# Designing an antibody Fv against SAUSA300_0842

The target is the UPF0349 protein SAUSA300_0842 from Staphylococcus aureus.

Target sequence, whose residues carry no prefix: MNPIVEFCLSNMAKGGDYVFNQLENDPDVDVLEYGCLTHCGICSAGLYALVNGDIVEGDSPEELLQNIYAHIKETWIF

Starting Fv, with heavy (H:) and light (L:) chains each numbered sequentially: VH: QITLKESGPTLVKPTQTLTLTCTVSGFSLTDYAVNWIRQPPGKALEWLGVIARDGGTLYNAAFMSRLTITKDNSKNQVVLTMNNMDPVDTATYYCARSLSPKSFRYFAYWGQGTLVTVSS VL: DIQMTQSPSSLSASVGDRVTITCKASQDINTNLAWYQQKPGKAPKLLIYDASTRDTGVPDRFSGSGYGTDFTFTISSLQPEDIATYFCQQTWSYPLTFGQGTKLEIK

Modelled complex:
Amino acid sequence: MNPIVEFCLSNMAKGGDYVFNQLENDPDVDVLEYGCLTHCGICSAGLYALVNGDIVEGDSPEELLQNIYAHIKETWIF
Amino acid sequence: QITLKESGPTLVKPTQTLTLTCTVSGFSLTDYAVNWIRQPPGKALEWLGVIARDGGTLYNAAFMSRLTITKDNSKNQVVLTMNNMDPVDTATYYCARSLSPKSFRYFAYWGQGTLVTVSS
Amino acid sequence: DIQMTQSPSSLSASVGDRVTITCKASQDINTNLAWYQQKPGKAPKLLIYDASTRDTGVPDRFSGSGYGTDFTFTISSLQPEDIATYFCQQTWSYPLTFGQGTKLEIK
């Protein structure tokens, strides 16, 4: 099954939109928006997404995208 | 059948607070996001904000100081509150359901809209 | 904020004509674009999403294309019921923004 990457609405303005849209074009990844009530209690200075429930951060949209794919490679069985 | 219907006052005085209710049917507010969009007469649509299935919100920065979106899942209602109304806020107000549960950004189902006139 | 600019602002055509409307984004939005039809006095109706995918039940005469900043909406053979305003919407980033519309009239 595809890994699931989730982006909260509050993170979209921080550059999350770029990462969300890049992953949406990848048929091997499922991407979702969510409202952040229960998952966005995490206070982070950086840009982040949830990858199968794990927090993955980046200092830029491009770095976050790279870190998401690295996390998938490290944790997901093909 | 999926429906959305906006209800509330059609005339509001400047400085008053507008409250509009979007009543939905044919889908669950626990599954889909609902957006509010307005259209000033003869002008482009303006996205106001969204409330996600889990209740989290995002507002257009141009309105965020005076805009609140809430919902009651059990009543099938989404509520728009906009403070300090001004004549420039005269518009038809729509609620709309997203195309899919995964992304909130395409507006597949719209209410009929309600014209709100702001005048002294 | 991403600006969406449509051309032309209004258009008059005959039944059976091919109609083309363009939409330009102020930055690269890939294929993150929708087209809506709004008939007089009615709510908008989604026709095309993801630049080129027709929504369910939308007639084949409606099509969209484009990538990046330049997008085209086409009605292959205009019908009398197609009198409406047509507008684009970018779906790349919040705030979601719309073109100002193209009013289509039948001669």
């Amino acid at each position: 099954m595809n890994p699931i990457v989730e982006f909260c609405l509050s993170n979209m303005a921080k550059g999350g939109d770029y990462v969300f849209n890049q992953l949406e074009n990848d048929p091997d990844v499922d991407v979702l928006e969510y409202g952040c009530l229960t998952h966005c209690g995490i206070c982070s200075a950086g840009l982040y997404a949830l990858v199968n429930g794990d927090i993955v951060e980046g200092d830029s949209p491009e770095e976050l995208l790279q870190n998401i794919y690295a996390h998938i490679k490290e944790t997901w069985i093909f | 059948q999926i429906t959305l219907k906006e209800s509330g006052p059609t005339l509001v005085k400047p400085t008053q607070t507008l409250t509009l209710t979007c009543t939905v049917s044919g889908f669950s507010l626990t599954d889909y996001a609902v957006n509010w969009i307005r259209q000033p007469p003869g002008k482009a649509l303006e996205w106001l904000g969204v409330i996600a299935r889990d209740g989290g919100t995002l507002y257009n920065a141009a309105f965020m100081s005076r805009l609140t979106i809430t919902k009651d899942n059990s009543k099938n209602q989404v509520v728009l509150t906009m403070n300090n109304m001004d004549p420039v806020d005269t518009a038809t107000y729509y609620c709309a359901r997203s195309l899919s549960p995964k992304s909130f950004r395409y507006f597949a189902y719209w209410g009929q809209g309600t014209l709100v006139t702001v005048s002294s | 904020d991403i600006q969406m600019t449509q051309s032309p602002s209004s258009l008059s055509a005959s039944v059976g004509d091919r109609v083309t409307i363009t939409c330009k984004a102020s930055q690269d939005i890939n294929t993150n674009l929708a087209w809506y039809q709004q008939k007089p006095g009615k709510a908008p109706k989604l026709l095309i999403y993801d630049a080129s995918t027709r929504d369910t039940g939308v007639p084949d005469r409606f099509s969209g294309s484009g990538y990046g900043t330049d997008f085209t909406f086409t009605i292959s053979s205009l019908q009398p019921e197609d009198i409406a305003t047509y507008f684009c919407q970018q779906t790349w980033s919040y705030p979601l923004t719309f073109g100002q519309g193209t009013k289509l009239e039948i001669k």

All structures and outcomes here come from computation, and none has been measured.

## 1. H:Ala52 to Ser

H:Ala52, in CDR-H2, grazes the target's Leu9, Tyr34 and Gly35. Mutation to Ser is predicted to reduce affinity relative to the start, which remains the working design.

The serine hydrogen-bonds to the Gly35 backbone, but contacts shift elsewhere, and the bonds from H:Asp54 to Cys36 and H:Ser103 to Glu33 disappear. The new bond may cost more in rearrangement than it returns.

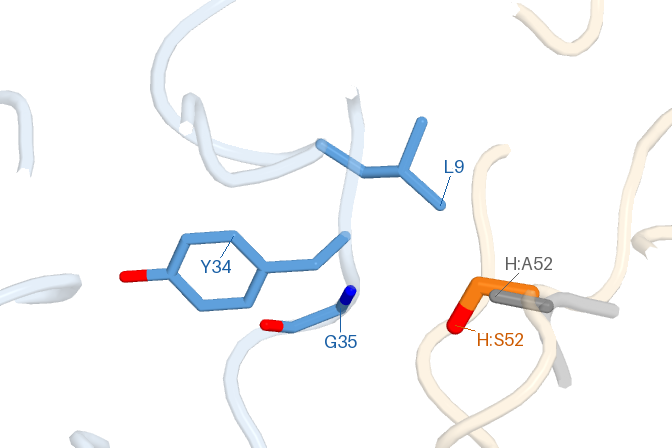
H:Ala52 to Ser, with the old side chain gray, the new one orange, and target Leu9, Tyr34 and Gly35 blue. Throughout, dashed lines are the polar contacts of just the one model drawn; a bond that most other predictions lack is treated as absent in the text.

## 2. H:Arg53 to Trp

H:Arg53, in CDR-H2, hydrogen-bonds to the Glu33 backbone. The predicted outcome of placing Trp here is no real change in binding, and Arg stays.

Trp keeps that bond and rests against Tyr34, while H:Asp54 trades its Cys36 bond for contact with Leu37. A positive charge seems unnecessary here.

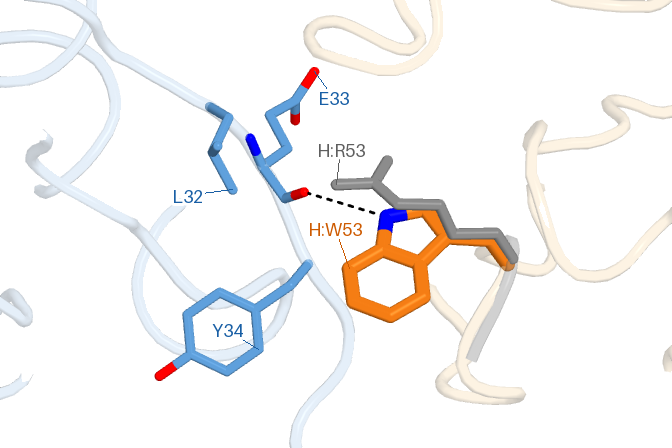
H:Arg53 to Trp beside target Leu32, Glu33 and Tyr34.

## 3. H:Gly56 to Ser, H:Phe104 to Val, L:Trp92 to Phe

H:Gly56 in CDR-H2 brushes Leu9 and Gly35. H:Phe104 in CDR-H3 lies against Leu9, Glu33 and Tyr34, and L:Trp92 in CDR-L3 against Tyr18 and Asn21. After these mutations, the binder is expected to show a large loss in affinity, and none is kept.

No reliable binding arrangement emerges. Removing the H:Phe104 ring is a plausible cause, but the effects cannot be separated.

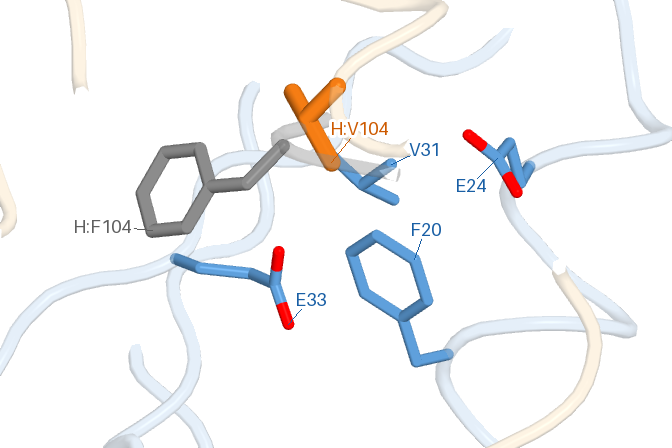
H:Phe104 to Val with target Phe20, Glu24, Val31 and Glu33, the old binder overlaid on the new pose.

## 4. H:Gly56 to Phe, H:Phe104 to Tyr, L:Tyr94 to Lys

The same heavy-chain positions change along with L:Tyr94 of CDR-L3, which contacts Leu9 and Met12 and hydrogen-bonds to Glu33. In this variant, predicted recognition of the target is far poorer, so the working design stands.

The Fv's placement is uncertain. Crowding at H:56 or H:104 could contribute, as could losing the L:Tyr94 ring.

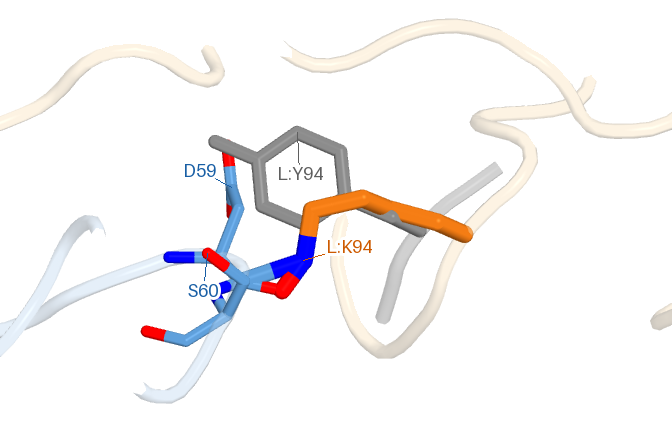
L:Tyr94 to Lys with target Asp59 and Ser60, the old binder overlaid on the new pose.

## 5. H:Ala52 to Ser, H:Gly56 to Tyr, H:Ser103 to Asn

H:Ala52 and H:Gly56 lightly touch Leu9 and Gly35, while H:Ser103 in CDR-H3 hydrogen-bonds to Glu33. Bearing these mutations, the Fv is predicted to bind much less strongly, and they are dropped.

The complex is too uncertain to read contacts from. H:Ser52 alone carries a smaller predicted penalty, so the other mutations probably add to it.

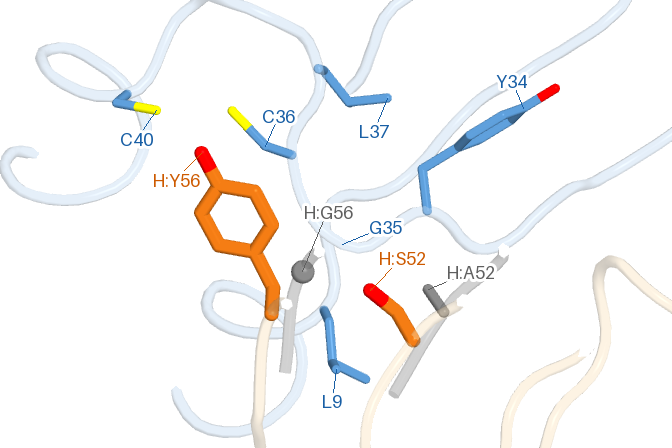
H:Gly56 to Tyr and H:Ala52 to Ser with target Leu9, Tyr34 through Leu37, and Cys40.

## 6. L:Thr91 to Ser

L:Thr91, in CDR-L3, only just reaches Asn21. The computed affinity of the Ser variant comes out about even with the working design, which keeps Thr.

Ser makes the same marginal contact, suggesting that the methyl group contributes little.

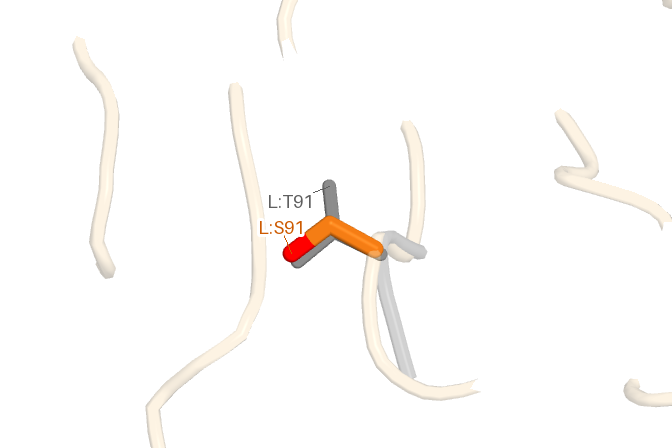
L:Thr91 to Ser, with no target residue near enough to draw.

## 7. L:Leu96 to Phe

L:Leu96, in CDR-L3, has no consistent target contact. The prediction is that Phe probably reduces affinity, so Leu stays.

Phe makes no steady contact either, yet other interactions shift: H:Arg105 gains a bond to Asn21 and loses its Asp17 salt bridge. The larger ring may nudge neighbouring loops.

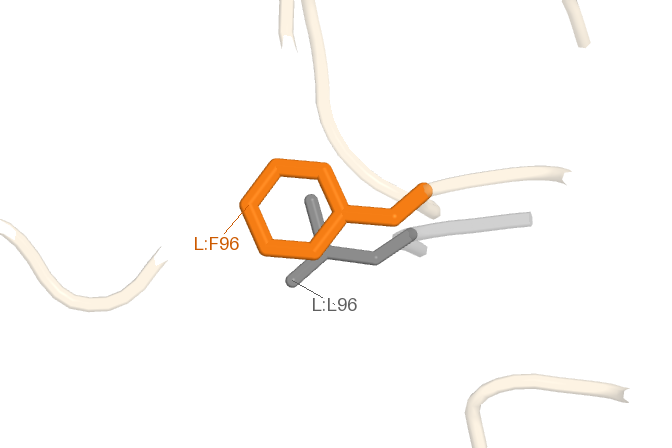
L:Leu96 to Phe, with no target residue within drawing range.

## 8. L:Trp92 to Tyr

L:Trp92 leans on Tyr18 and Asn21, and its backbone hydrogen-bonds to Asn21. The modelled outcome of Tyr is essentially unchanged binding, and the mutation is not adopted.

Tyr retains the Asn21 interactions but leaves Tyr18. L:Asn30 gains a bond to Asn25, while CDR-H2 loses bonds to the target backbone. A smaller aromatic ring appears sufficient.

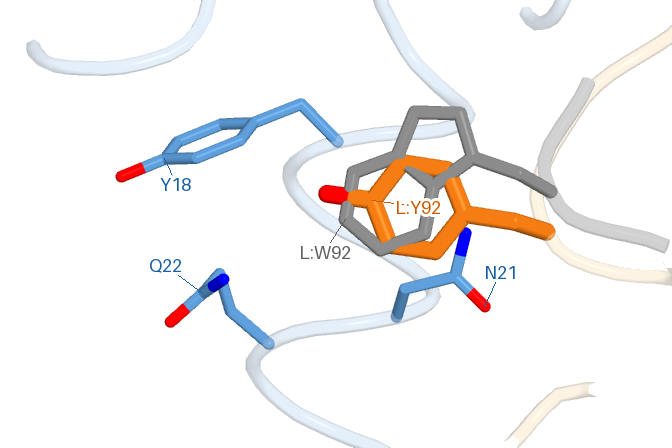
L:Trp92 to Tyr beside target Tyr18, Asn21 and Gln22.

## 9. H:Ala33 to Gly, H:Gly56 to Ser, H:Phe104 to Val

H:Ala33 in CDR-H1 makes no lasting target contact, H:Gly56 skims Leu9 and Gly35, and H:Phe104 covers Leu9, Glu33 and Tyr34. After these mutations, the binder is expected to lose much of its affinity, and the variant is set aside.

No dependable pose is found. Variant 3 shares H:Ser56 and H:Val104, which casts suspicion on that pair without singling out either.

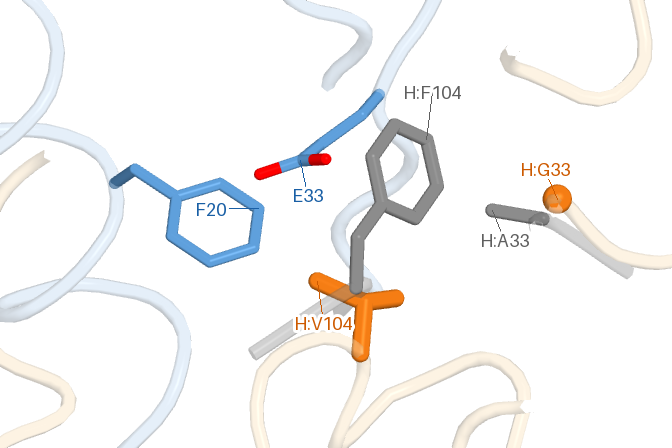
H:Phe104 to Val and H:Ala33 to Gly with target Phe20 and Glu33, the old binder overlaid on the new pose.

## 10. L:Asn32 to Arg

L:Asn32, in CDR-L1, hydrogen-bonds to Asn21 on a target helix. In the Arg variant, predicted recognition is slightly better, and it becomes the working design.

Arg still bonds to Asn21, adds a hydrogen bond to Asn25, and forms a salt bridge with Glu24. Its length and charge probably bring this acidic site within reach.

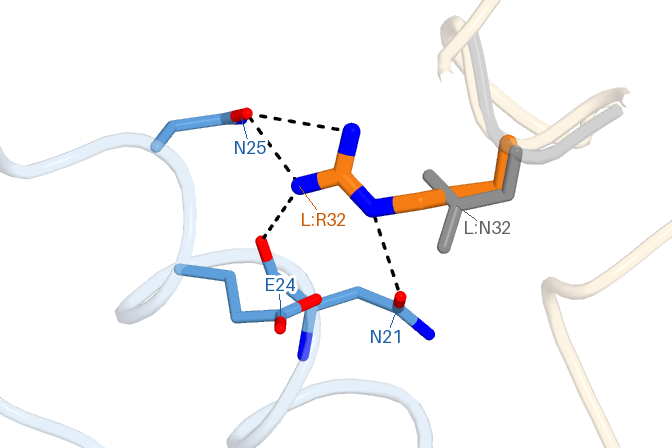
L:Asn32 to Arg beside target Asn21, Glu24 and Asn25.

## 11. H:Thr57 to Val, H:Pro101 to Phe, L:Trp92 to Tyr

H:Thr57 in CDR-H2 grazes Leu9, H:Pro101 in CDR-H3 has no regular target contact, and L:Trp92 engages Asn21. With these mutations, the Fv is predicted to bind more strongly, and all are carried forward.

Val and Tyr repeat their predecessors' contacts, Phe just reaches Leu32, and H:Asp54 loses its Cys36 bond. These contacts do not explain the gain, and no single mutation can be credited.

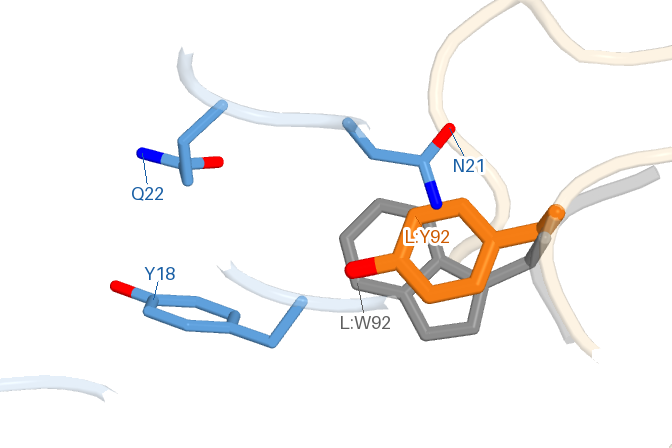
L:Trp92 to Tyr with target Tyr18, Asn21 and Gln22.

## 12. L:Tyr92 to Leu

L:Tyr92 rests on Asn21 and bonds to it through the binder's backbone. The computed affinity of the Leu variant comes out far behind, so Tyr stays.

The Fv no longer has a well-defined placement. Since Trp and Tyr both serve here, a flat ring may fit the helix surface better than a branched side chain.

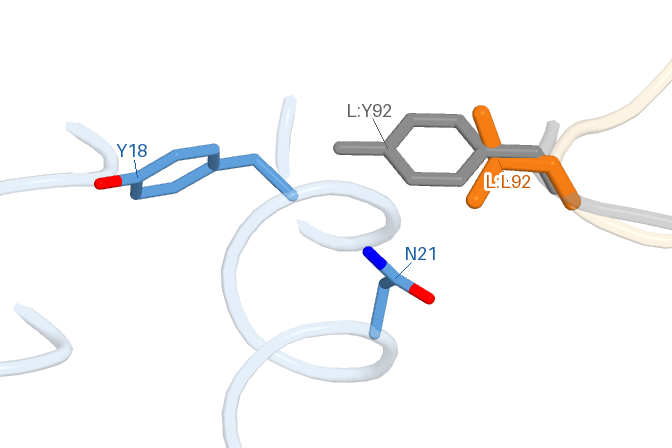
L:Tyr92 to Leu with target Tyr18 and Asn21.

## 13. L:Arg32 to Lys

L:Arg32 engages Asn21, Glu24 and Asn25. Mutation to Lys is predicted to enhance affinity and enters the working design.

Lys keeps the Glu24 salt bridge and Asn25 bond, and lies against Asn21 without hydrogen-bonding to it. Meanwhile L:Asn30 bonds to Asn25 and H:Lys102 pairs with Asp30. The smaller charged group may let the Fv seat better.

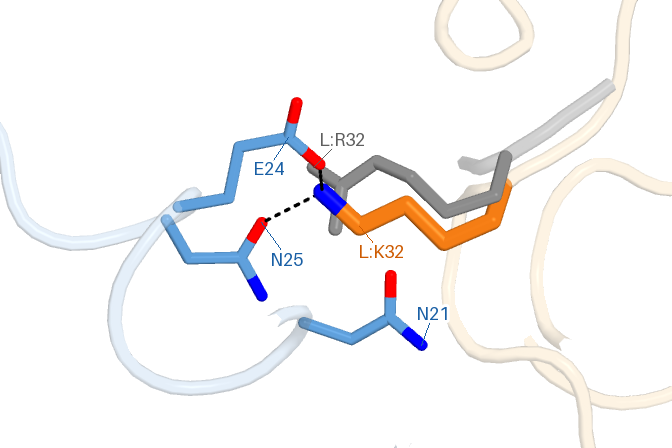
L:Arg32 to Lys beside target Asn21, Glu24 and Asn25.

## 14. L:Asn30 to Tyr

L:Asn30, in CDR-L1, now hydrogen-bonds to Asn25. The predicted outcome of Tyr is a loss of binding, and Asn is retained.

The ring merely skims Tyr18 and Gln22. Although L:Tyr92 gains contact with Tyr18, this apparently fails to replace the lost hydrogen bond.

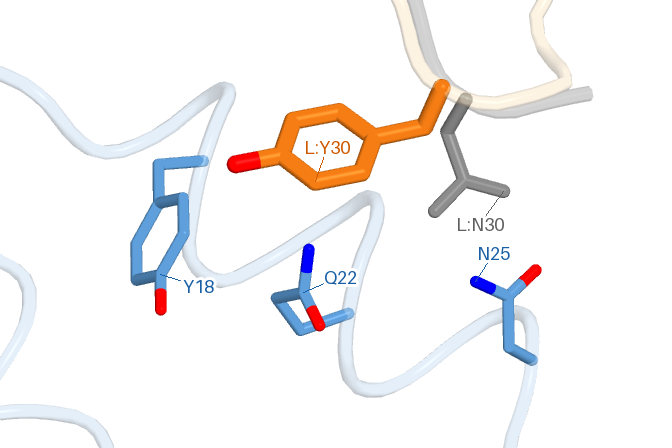
L:Asn30 to Tyr beside target Tyr18, Gln22 and Asn25.

## 15. H:Tyr106 to Lys

H:Tyr106, in CDR-H3, has no persistent target contact. After mutation to Lys, the binder is expected to gain affinity, and this variant becomes the working design.

Lys forms a salt bridge with Glu24, joining L:Lys32. The negative L:Asp50 of CDR-L2 also comes close to Glu24, but the added attraction seems to outweigh that repulsion.

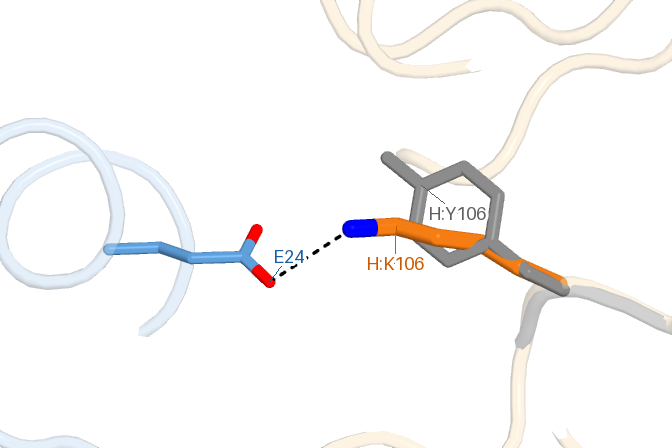
H:Tyr106 to Lys beside target Glu24.

## 16. H:Gly56 to Tyr, H:Val57 to Ile, H:Phe104 to Val

H:Gly56 brushes Leu9, Gly35 and Leu37, H:Val57 grazes Leu9, and H:Phe104 sits against Leu9, Glu33 and Tyr34. In this variant, modelled recognition is poorer, and the working design is unchanged.

H:Tyr56 settles against Leu9, Ser10, Gly35 and Leu37, so a ring can fit here. However, H:Val104 retains only Glu33, and H:Ile57 and H:Leu58 lose touch with Leu9. The lost packing may outweigh the new, though no mutation is isolated.

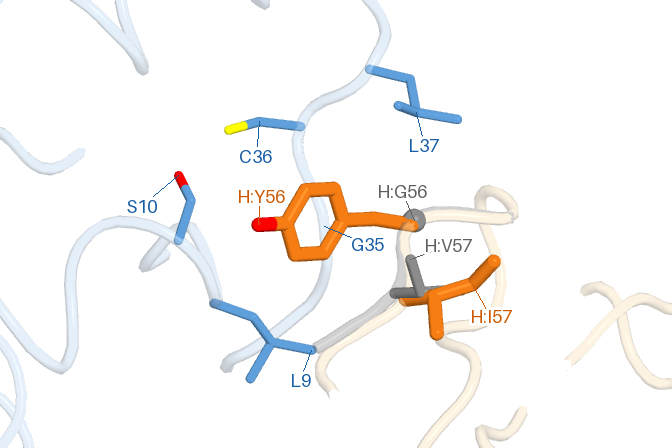
H:Gly56 to Tyr and H:Val57 to Ile with target Leu9, Ser10 and Gly35 through Leu37.

## 17. H:Lys106 to Asn, L:Lys32 to Thr, L:Tyr92 to Gln

Both lysines pair with Glu24, L:Lys32 also bonds to Asn25, and L:Tyr92 lies on Asn21. Bearing these mutations, the Fv is predicted to bind far less strongly, and none is kept.

The Glu24 salt bridges and Asn25 bonds vanish, and Gln replaces ring packing with a hydrogen bond to Asn21. Losing positive charge and losing the ring may both matter.

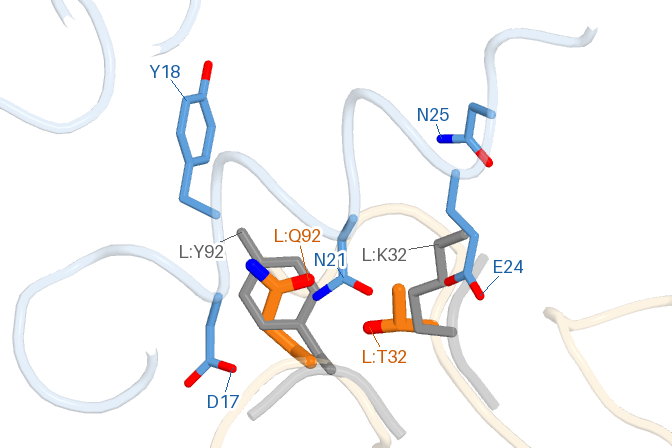
L:Tyr92 to Gln and L:Lys32 to Thr with target Asp17, Tyr18, Asn21, Glu24 and Asn25.

## What the predictions favor

The best design is variant 15, which carries H:Thr57 to Val, H:Pro101 to Phe, H:Tyr106 to Lys, L:Asn32 to Lys and L:Trp92 to Tyr. It is predicted to bind far better than the start, with moderate confidence in the modelled interface.

Final sequence: VH: QITLKESGPTLVKPTQTLTLTCTVSGFSLTDYAVNWIRQPPGKALEWLGVIARDGGVLYNAAFMSRLTITKDNSKNQVVLTMNNMDPVDTATYYCARSLSFKSFRKFAYWGQGTLVTVSS VL: DIQMTQSPSSLSASVGDRVTITCKASQDINTKLAWYQQKPGKAPKLLIYDASTRDTGVPDRFSGSGYGTDFTFTISSLQPEDIATYFCQQTYSYPLTFGQGTKLEIK

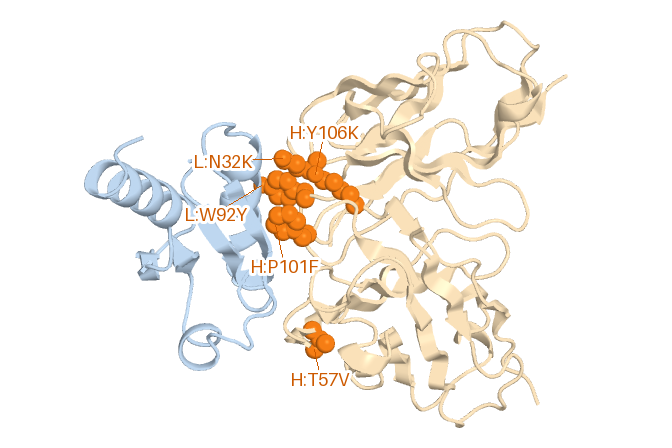
The final complex, with the target pale blue, the binder pale orange, and side chains that differ from the start as orange spheres.

The modelled interface centres on target Glu33 and Leu9. Aromatic H:Phe104 and L:Tyr94 cover both, and hydrophobic H:Leu58 adds to the packing on Leu9. Small, polar H:Ser103 bonds to Glu33, while positive H:Arg105 pairs with Glu33 and Asp17. Alongside, H:Asp54 holds the backbone from Gly35 to Leu37, H:Lys102 pairs with Asp30, and H:Phe101 rests on Leu32. These roles come from contacts and combined mutations, so individual requirements remain uncertain.

Single mutations give clearer guidance along the target helix. The predictions favor lysines at L:32 and H:106 facing Glu24, a hydrogen-bonding Asn at L:30 for Asn25, and Tyr or Trp at L:92 against Asn21.

They disfavor Leu at L:92, Tyr at L:30, Ser at H:52 and probably Phe at L:96. Every variant that replaces H:Gly56 and H:Phe104 together also loses predicted affinity, so keeping both is the safer choice.